The target is subunit A of the gamma-type phospholipase A2 inhibitor from the sea krait Laticauda semifasciata. Its binding site lies mostly on beta strands and the adjoining loops, where exposed aromatic and aliphatic side chains sit among histidines and arginines.

Target sequence: RSCEICHNFGADCESRAEECDSPEDQCGTVLLEVSQAPISFRTIHKNCFSSSLCKLERFDINIGHDSFMRGRIHCCDEEKCEGLQFPGLPLSLPNGYYCPGILGLFTVDSSEHEAICRGTETKCINIAGFRKERYPADIAYNIKGCVSSCPELSLSNRTHEEHRNDLIKVECTDASKIIPSE

Starting nanobody (VHH) sequence: QVQLVESGGGMVQPGGSLRLSCAASGFTVRSALMSWVRRAPGKGPEWVSTIAAGDGTTSYADSVKGRFTISRDNAKNTLYLQMNSLKPEDTALYYCTALLITSDDPFLGLLVYWGQGTQVTVSS

Folding the sequences together gives this model.
Amino acid sequence: RSCEICHNFGADCESRAEECDSPEDQCGTVLLEVSQAPISFRTIHKNCFSSSLCKLERFDINIGHDSFMRGRIHCCDEEKCEGLQFPGLPLSLPNGYYCPGILGLFTVDSSEHEAICRGTETKCINIAGFRKERYPADIAYNIKGCVSSCPELSLSNRTHEEHRNDLIKVECTDASKIIPSE
Amino acid sequence: QVQLVESGGGMVQPGGSLRLSCAASGFTVRSALMSWVRRAPGKGPEWVSTIAAGDGTTSYADSVKGRFTISRDNAKNTLYLQMNSLKPEDTALYYCTALLITSDDPFLGLLVYWGQGTQVTVSS
């Protein structure tokens, strides 16, 4: 099967057509949005994707401090998989739960903070990764926050030939309830 | 190989101006989300300003709005920070950073690179 292959910041990218490595892969588009207030950006990736990634369809992580990370995945049986877009941000109220929050992309020594969970978010996710780079130093990253469900755990077992030395651990637990003092 | 080299730091009096430069190699500055981050003595890193990949939308920390201007020159592959009306509180080591998409993997391909920093000292 031949699929569009490209990536870019924003909502579109110049693509090329390439044959997928696996006959079981589908063509797909992944949109990612990362906001660490007041900075935000989106990325688009078009590629051959495994069925496990295609089945994920979406994830939404509330990192706290008006920060979030969300993704949308659309796979299809055609070379071009169009029509994917983010829904509007929901108007959700604090729900009485909290989780640790961190997004270590823009600042060195980012410290963990308290993320106030909202709406249906009753779980805490912790994504910790180690990417081995042969020629710059090894890279560690950490993403924590409130989520509504734990299906994002399927990302922790993803392997690629170019990422075989990567280690990703995903933990997802019940959120803590805010208990009034005095 | 991605490299970021800052220059243009130095000593300046309060109310003065400096322009920082960040020469980039191994990628095009238009294709990356470029930022300035500073670290004052005894403090953690503080985000200063960002210019978005592609369209070049800019954003600034409240502490520098109206005084600092981020820009880039795509032909010279260089990021700039124009710093006006400098205050003693702006004294810091200033870093250039680049957020890149380095692979076709949408989750593992986002990497941030840092330069070595350039010192800005504002004192009378």

Both chains are numbered sequentially, without an antibody numbering scheme. All structures and binding effects here are model predictions, and experiments might show something different.

Initially, binder L33 in CDR1, A53 in CDR2 and L99 in CDR3 together cover an aromatic patch formed by target F9, F41 and F106, while binder W47 and T50 meet target I39. Further along CDR3, I101 lies against target H7, N8, F9 and T43, and P106 and F107 reach a hydrophobic surface that includes target V30, L53 and F59. Each round modifies the parent sequence, meaning the best design so far, and is judged against it.

Round 1 combines A53F with L99I, and predicted affinity decreases. Binder F53 keeps target F9 and adds G10, but I99 touches only target F9, whereas leucine also reaches F41 and F106. The nanobody shifts, and its R39 loses a salt bridge to target D109. Isoleucine branches closer to the backbone and may span the aromatic patch less well, although the two substitutions cannot be separated.

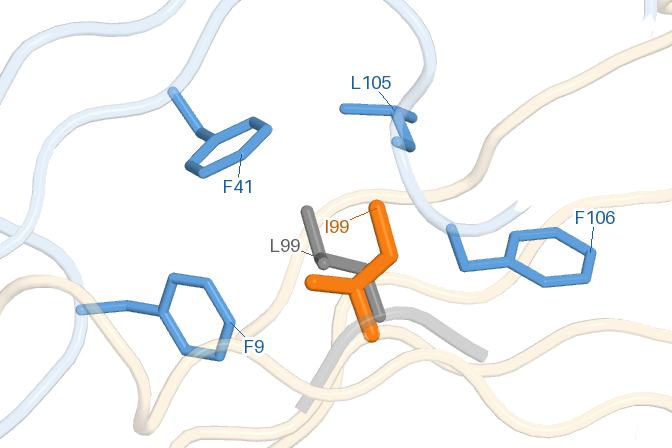
L99I is shown with target F9, F41 and F106, with the old side chain in gray, the new one in orange and target residues in blue. Each close-up shows one of several predicted models, with close polar atoms joined by dashes; the text counts only contacts that most of the models share.

In round 2, L33V, T50I and S103Q give what is probably a poorer predicted binder. The shorter V33 trades target F41 for F9, and I50 meets target I39 just as threonine does. Binder Q103 gains target I5 and H7 and a backbone hydrogen bond to target N47, but these may not make up for the contact lost at position 33.

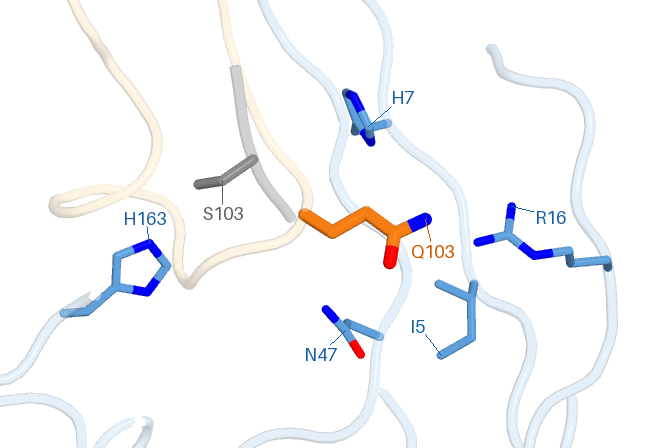
S103Q is shown with target I5, H7 and N47.

Round 3 introduces L33W, T50F and D104Q, which leave predicted affinity about the same and are not retained. Binder W33 spreads from target F41 onto F9, I39 and S40, and F50 stays on target I39. Binder Q104 loses the aspartate's hydrogen bond to target H7, and framework W47 leaves target I39, so gains and losses may cancel.

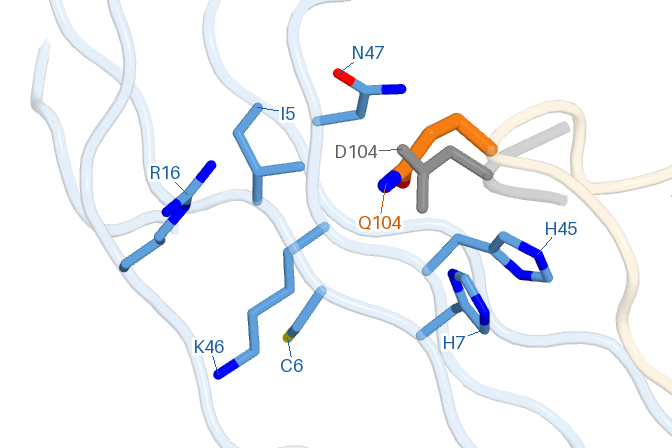
D104Q is shown near target H7, H45 and N47.

The round 4 pair, I101F and P106T, is expected to hurt. Binder F101 reaches the same target residues as isoleucine despite its bulk, while T106 gives up proline's contacts with target V30, H45 and F49. Binder L108 also loses its backbone hydrogen bond to target R131. Crowding at position 101 and a polar group at 106 are both plausible costs.

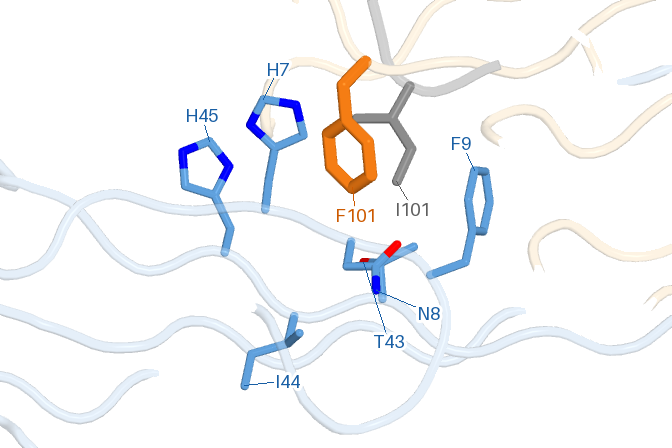
I101F is shown with target H7, N8, F9 and T43.

Round 5 tests D104L and F107Y, which are predicted to diminish binding, though with some doubt. Position 104 exchanges its hydrogen bond to target H7 for contact with target R158 and E162. Binder Y107 keeps target L53 and F59 and trades L155 for L56 and L153. Leucine among charged residues and a hydroxyl among nonpolar ones may both be poor matches.

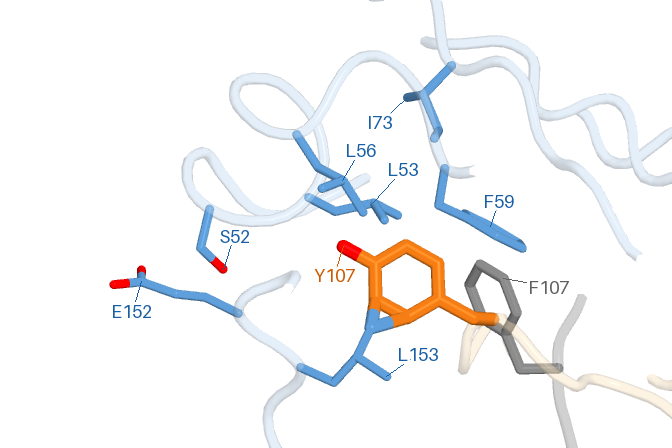
F107Y is shown among target L53, L56, F59 and L153.

In round 6, P106I and L108G are predicted to be harmless but no help, so the parent sequence stands. Binder I106 stays on nonpolar ground, against target V30, L53, F59 and I73. Glycine at 108 gives up contact with target D166 and I168, but its backbone bonds to target Y141 as well as R131, which may offset the missing side chain.

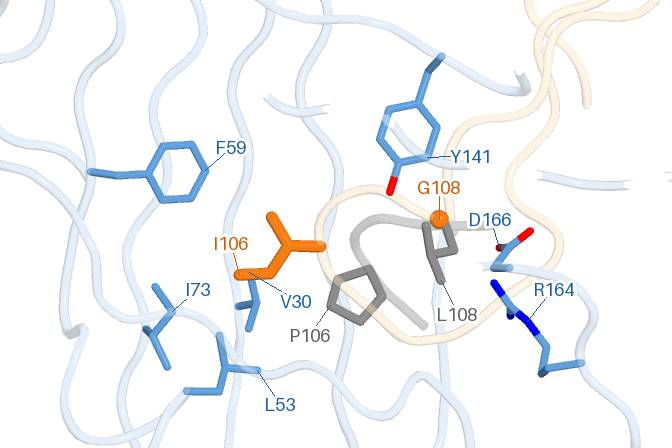
P106I and L108G are shown with target V30, L53, F59, I73 and Y141.

Round 7 brings together A32F, I101F and L110Q, and predicted affinity decreases sharply. The binder cannot be placed reliably, so its contacts offer no explanation. In the parent sequence, A32 lies loosely beside target F9, and L110 beside target L32, F41 and T43. Added bulk at 32 and 101, or lost hydrophobicity at 110, could be responsible.

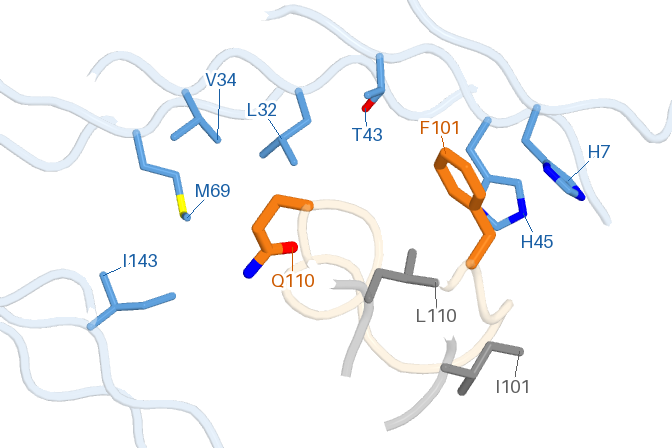
I101F and L110Q are shown near target H7, L32, T43 and H45, with the old binder laid onto the new pose.

With L33T and L99I, round 8 yields a poorer predicted binder. Binder T33 moves from target F41 to F9, and I99 holds target F9 and F41 but not F106. Both designs containing I99 lose that contact and fare worse, which suggests that leucine suits this patch better, although neither tests it alone.

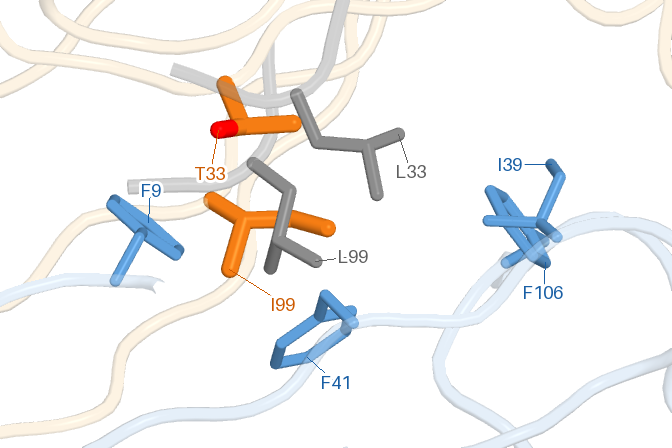
L99I and L33T are shown with target F9, I39, F41 and F106.

Round 9 pairs M34L with P106I; predicted affinity is essentially unchanged, and neither is kept. Position 34 has no stable contact with the target in either form. Binder I106 retains target V30 and H45 and swaps F49 for F59. As in round 6, isoleucine appears to be an adequate nonpolar stand-in for proline.

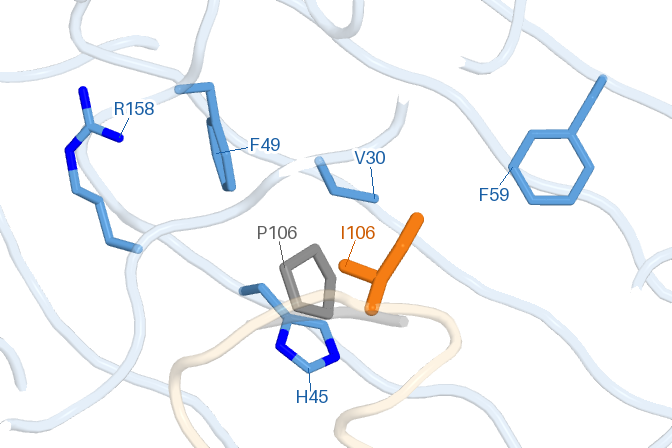
P106I is shown with target V30, H45, F49 and F59.

In round 10, S103D, D105N and L111T are expected to make little difference, leaving the parent sequence in place. Binder D103 gains a backbone hydrogen bond to target N47, and T111 adds hydrogen bonds to target R131 and Y141. Against this, neutral N105 loses the salt bridge to target R158. Polar contacts seem to be redistributed without net benefit.

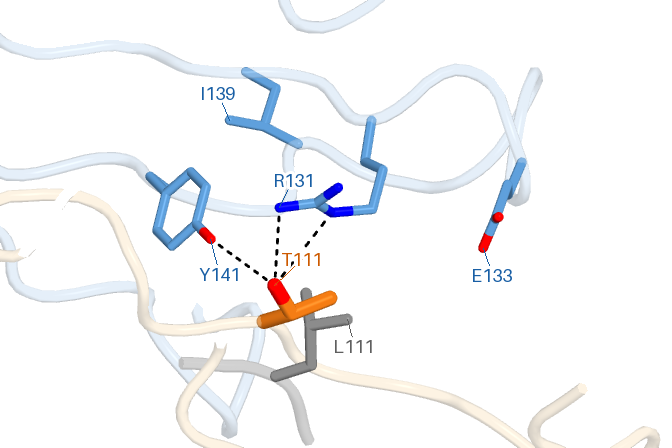
L111T is shown with target R131, E133 and Y141.

Round 11 introduces I101A and L111R, which are predicted to boost binding and enter the parent sequence. Binder A101 releases target T43, keeps H7, N8 and F9, and forms a backbone hydrogen bond to H7. As the nanobody resettles, its T102 and G109 make backbone hydrogen bonds to target H45 and its L110 meets target L32, while its P106 leaves target V30 and H45. A smaller residue at 101 may let the CDR3 backbone approach the target's strands. Binder R111 rests against target R131 as leucine does, but brings like charges together, so its contacts do not explain the gain. Neither substitution is tested alone.

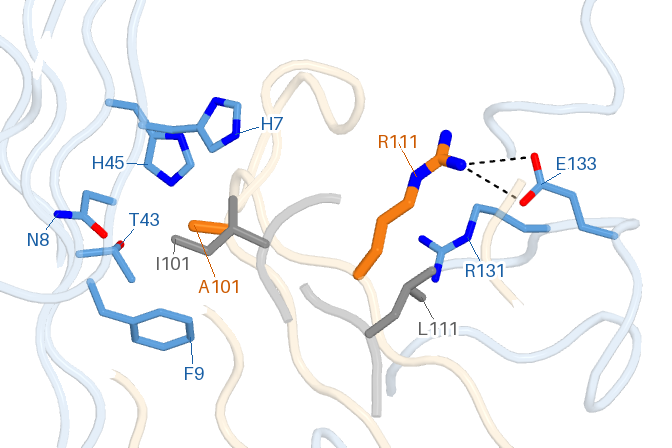
I101A and L111R are shown with target H7, N8, F9, H45 and R131.

Round 12 applies L33W and T102S, a combination predicted to be harmful. Binder S102 preserves the backbone bond to target H45. Binder L33 now touches target F9 and F41, and tryptophan adds I39, S40 and F106, but binder W47 and T50 both lose target I39. The large ring may gain its contacts at its neighbors' expense.

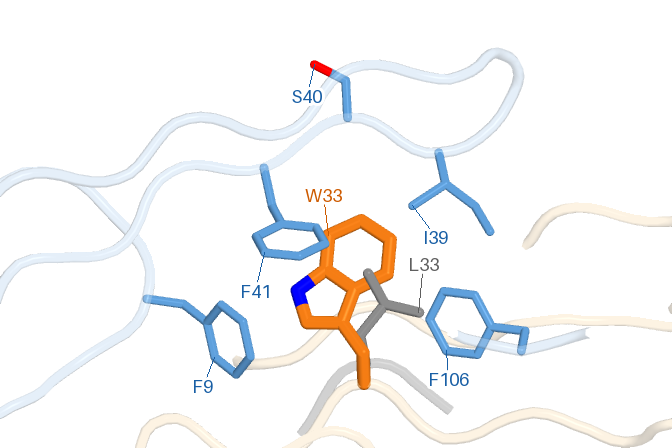
L33W is shown with target F9, I39, S40, F41 and F106.

In round 13, L33V and P106W make a far poorer predicted binder. Valine again loses target F41. Binder W106 covers target V30, H45, F49, L53 and F59, where proline only grazes L53, but the nanobody moves, parting its A101, T50 and S59 from target H7, I39 and P38, respectively. Filling this surface may pull the binder away from more useful contacts.

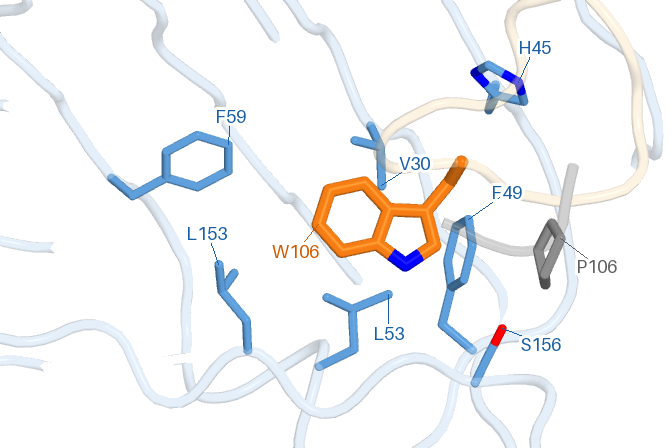
P106W is shown with target V30, H45, F49, L53 and F59, with the old binder laid onto the new pose.

Round 14 changes CDR2 through T50Y and S59L, and predicted affinity decreases. The larger side chains find no new partners: Y50 remains on target I39 and L59 on target P38. Elsewhere, binder F107 loses target F59, but the contacts give no clear cause for the decline.

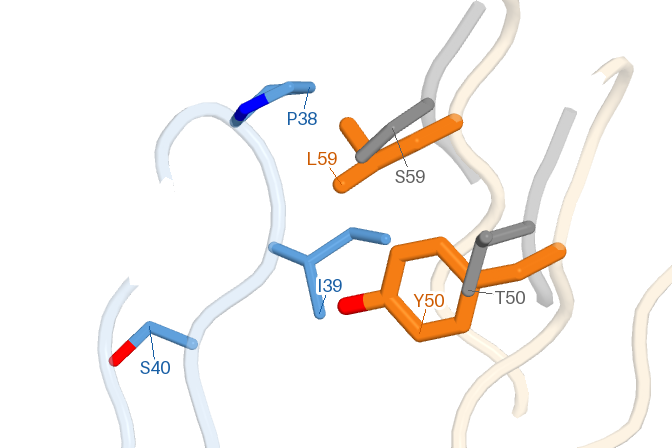
T50Y and S59L are shown with target P38, I39 and S40.

The round 15 set, L33W, G109H and L110D, is expected to hurt greatly. Binder H109 touches target L155 but loses glycine's backbone bond to target H45, and D110 abandons leucine's contacts with target L32 and F41, a nonpolar surface ill suited to a carboxylate. Binder W33 again spreads onto target I39 as W47 and T50 leave it. Any of these changes could contribute.

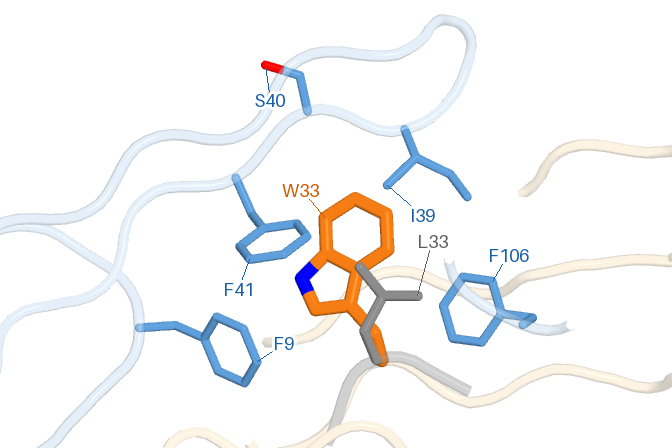
L33W is shown beside target F9, I39, S40 and F41.

Round 16 tests A32F, S59V and F107M, which are predicted to diminish binding severely. Binder F32 only brushes target F9, as alanine does, and V59 stays on target P38. Binder M107 leaves target I127 for a cluster of L53, L56, F59, I73 and L153, while A101 loses its close fit against target H7 and N8. As in round 13, wider hydrophobic contact may come at the cost of CDR3's seating on the strands.

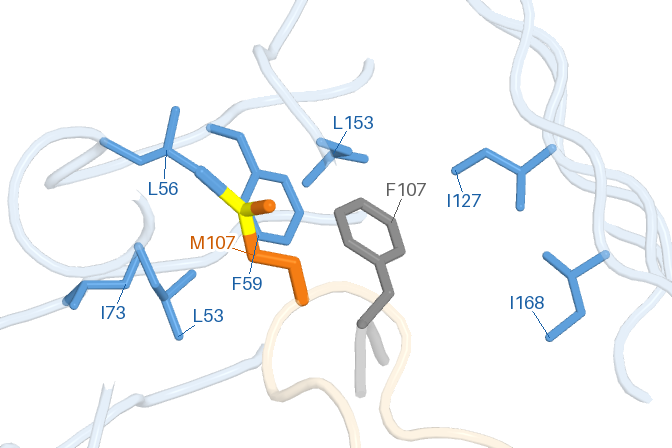
F107M is shown among target L53, L56, F59, I73, I127 and L153.

In round 17, A101S, F107L and V112A are predicted to be slightly helpful and are carried forward. Binder S101 loses target F9 but keeps the backbone bond to target H7 and adds a side-chain hydrogen bond to it. Binder L107 holds target I127 and trades F59 for L153, L110 picks up target F9, and A112 remains as peripheral as valine. The small hydroxyl is a plausible, unproven source of the gain.

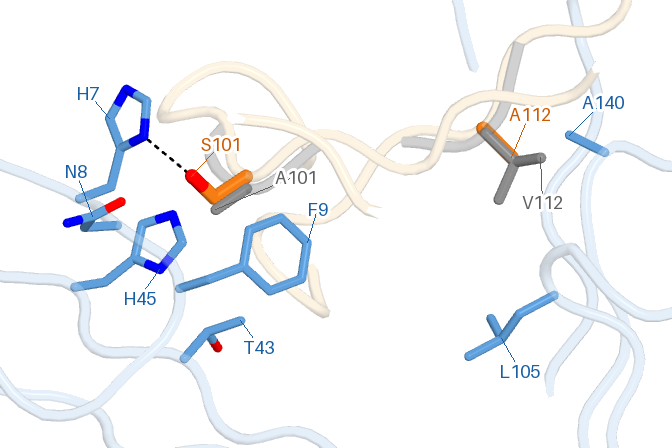
A101S and V112A are shown with target H7, N8, F9 and L105.

Round 18 introduces S103D and A112D; predicted affinity increases slightly, and both are retained. Each position previously makes only glancing contact. Binder D103 now rests on target H7 and D112 forms a salt bridge with target R131, although L107 loses target L153. Charge pairing may explain the improvement, but it is not separated from the change at 103.

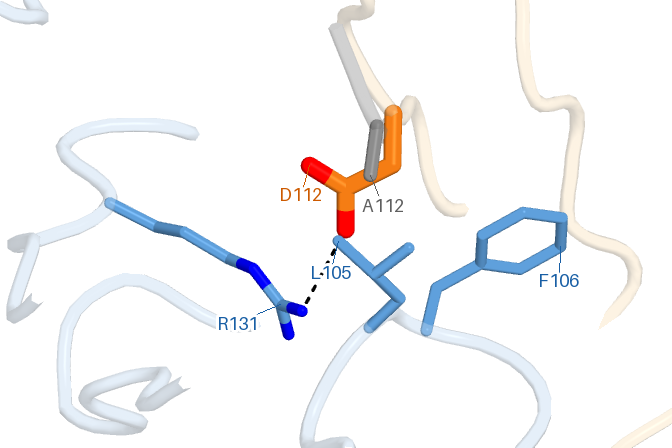
A112D is shown with target L105, F106 and R131.

The round 18 design is the best overall and a far better predicted binder than the start, from which it differs by I101S, S103D, F107L, L111R and V112D, all in CDR3. Its interface is modelled with confidence.

Final sequence: QVQLVESGGGMVQPGGSLRLSCAASGFTVRSALMSWVRRAPGKGPEWVSTIAAGDGTTSYADSVKGRFTISRDNAKNTLYLQMNSLKPEDTALYYCTALLSTDDDPLLGLRDYWGQGTQVTVSS

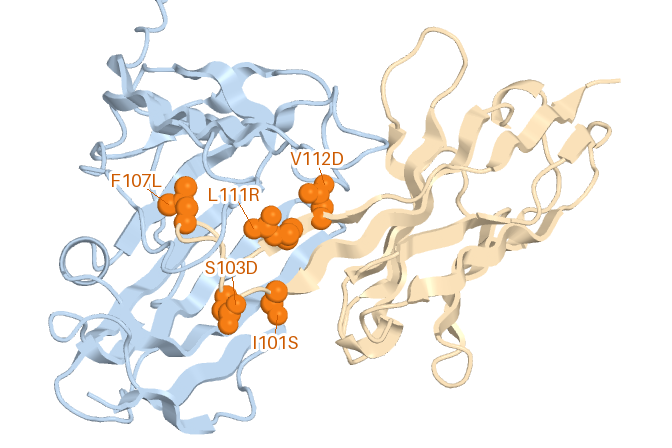
The final complex is shown with the target in pale blue, the binder in pale orange and side chains that differ from the start as orange spheres.

Against this target, the predictions favor a CDR3 that lies close to the strands: a small residue at 101, serine or alanine, bonded to target H7, and the backbones of T102 and G109 bonded to target H45. They favor leucines at 33, 99 and 110 over target F9, F41 and their nonpolar neighbors, with binder W47 and S59 beside target P38. Leucine at 107 fits against target I127 and L155, and aspartates at 103 and 112 meet target H7 and R131, respectively. Arginine at 111 belongs to the favored combination, though its role is unclear.

Because substitutions come in groups, what to avoid is also an inference. The predictions disfavor designs with beta-branched residues at 33 or 99, phenylalanine at 32 or 101, or a polar residue at 110, and show no benefit from larger side chains at 33, 50, 59 or 106. Extra hydrophobic contact appears to be worth less than keeping CDR3 seated against target H7 and H45.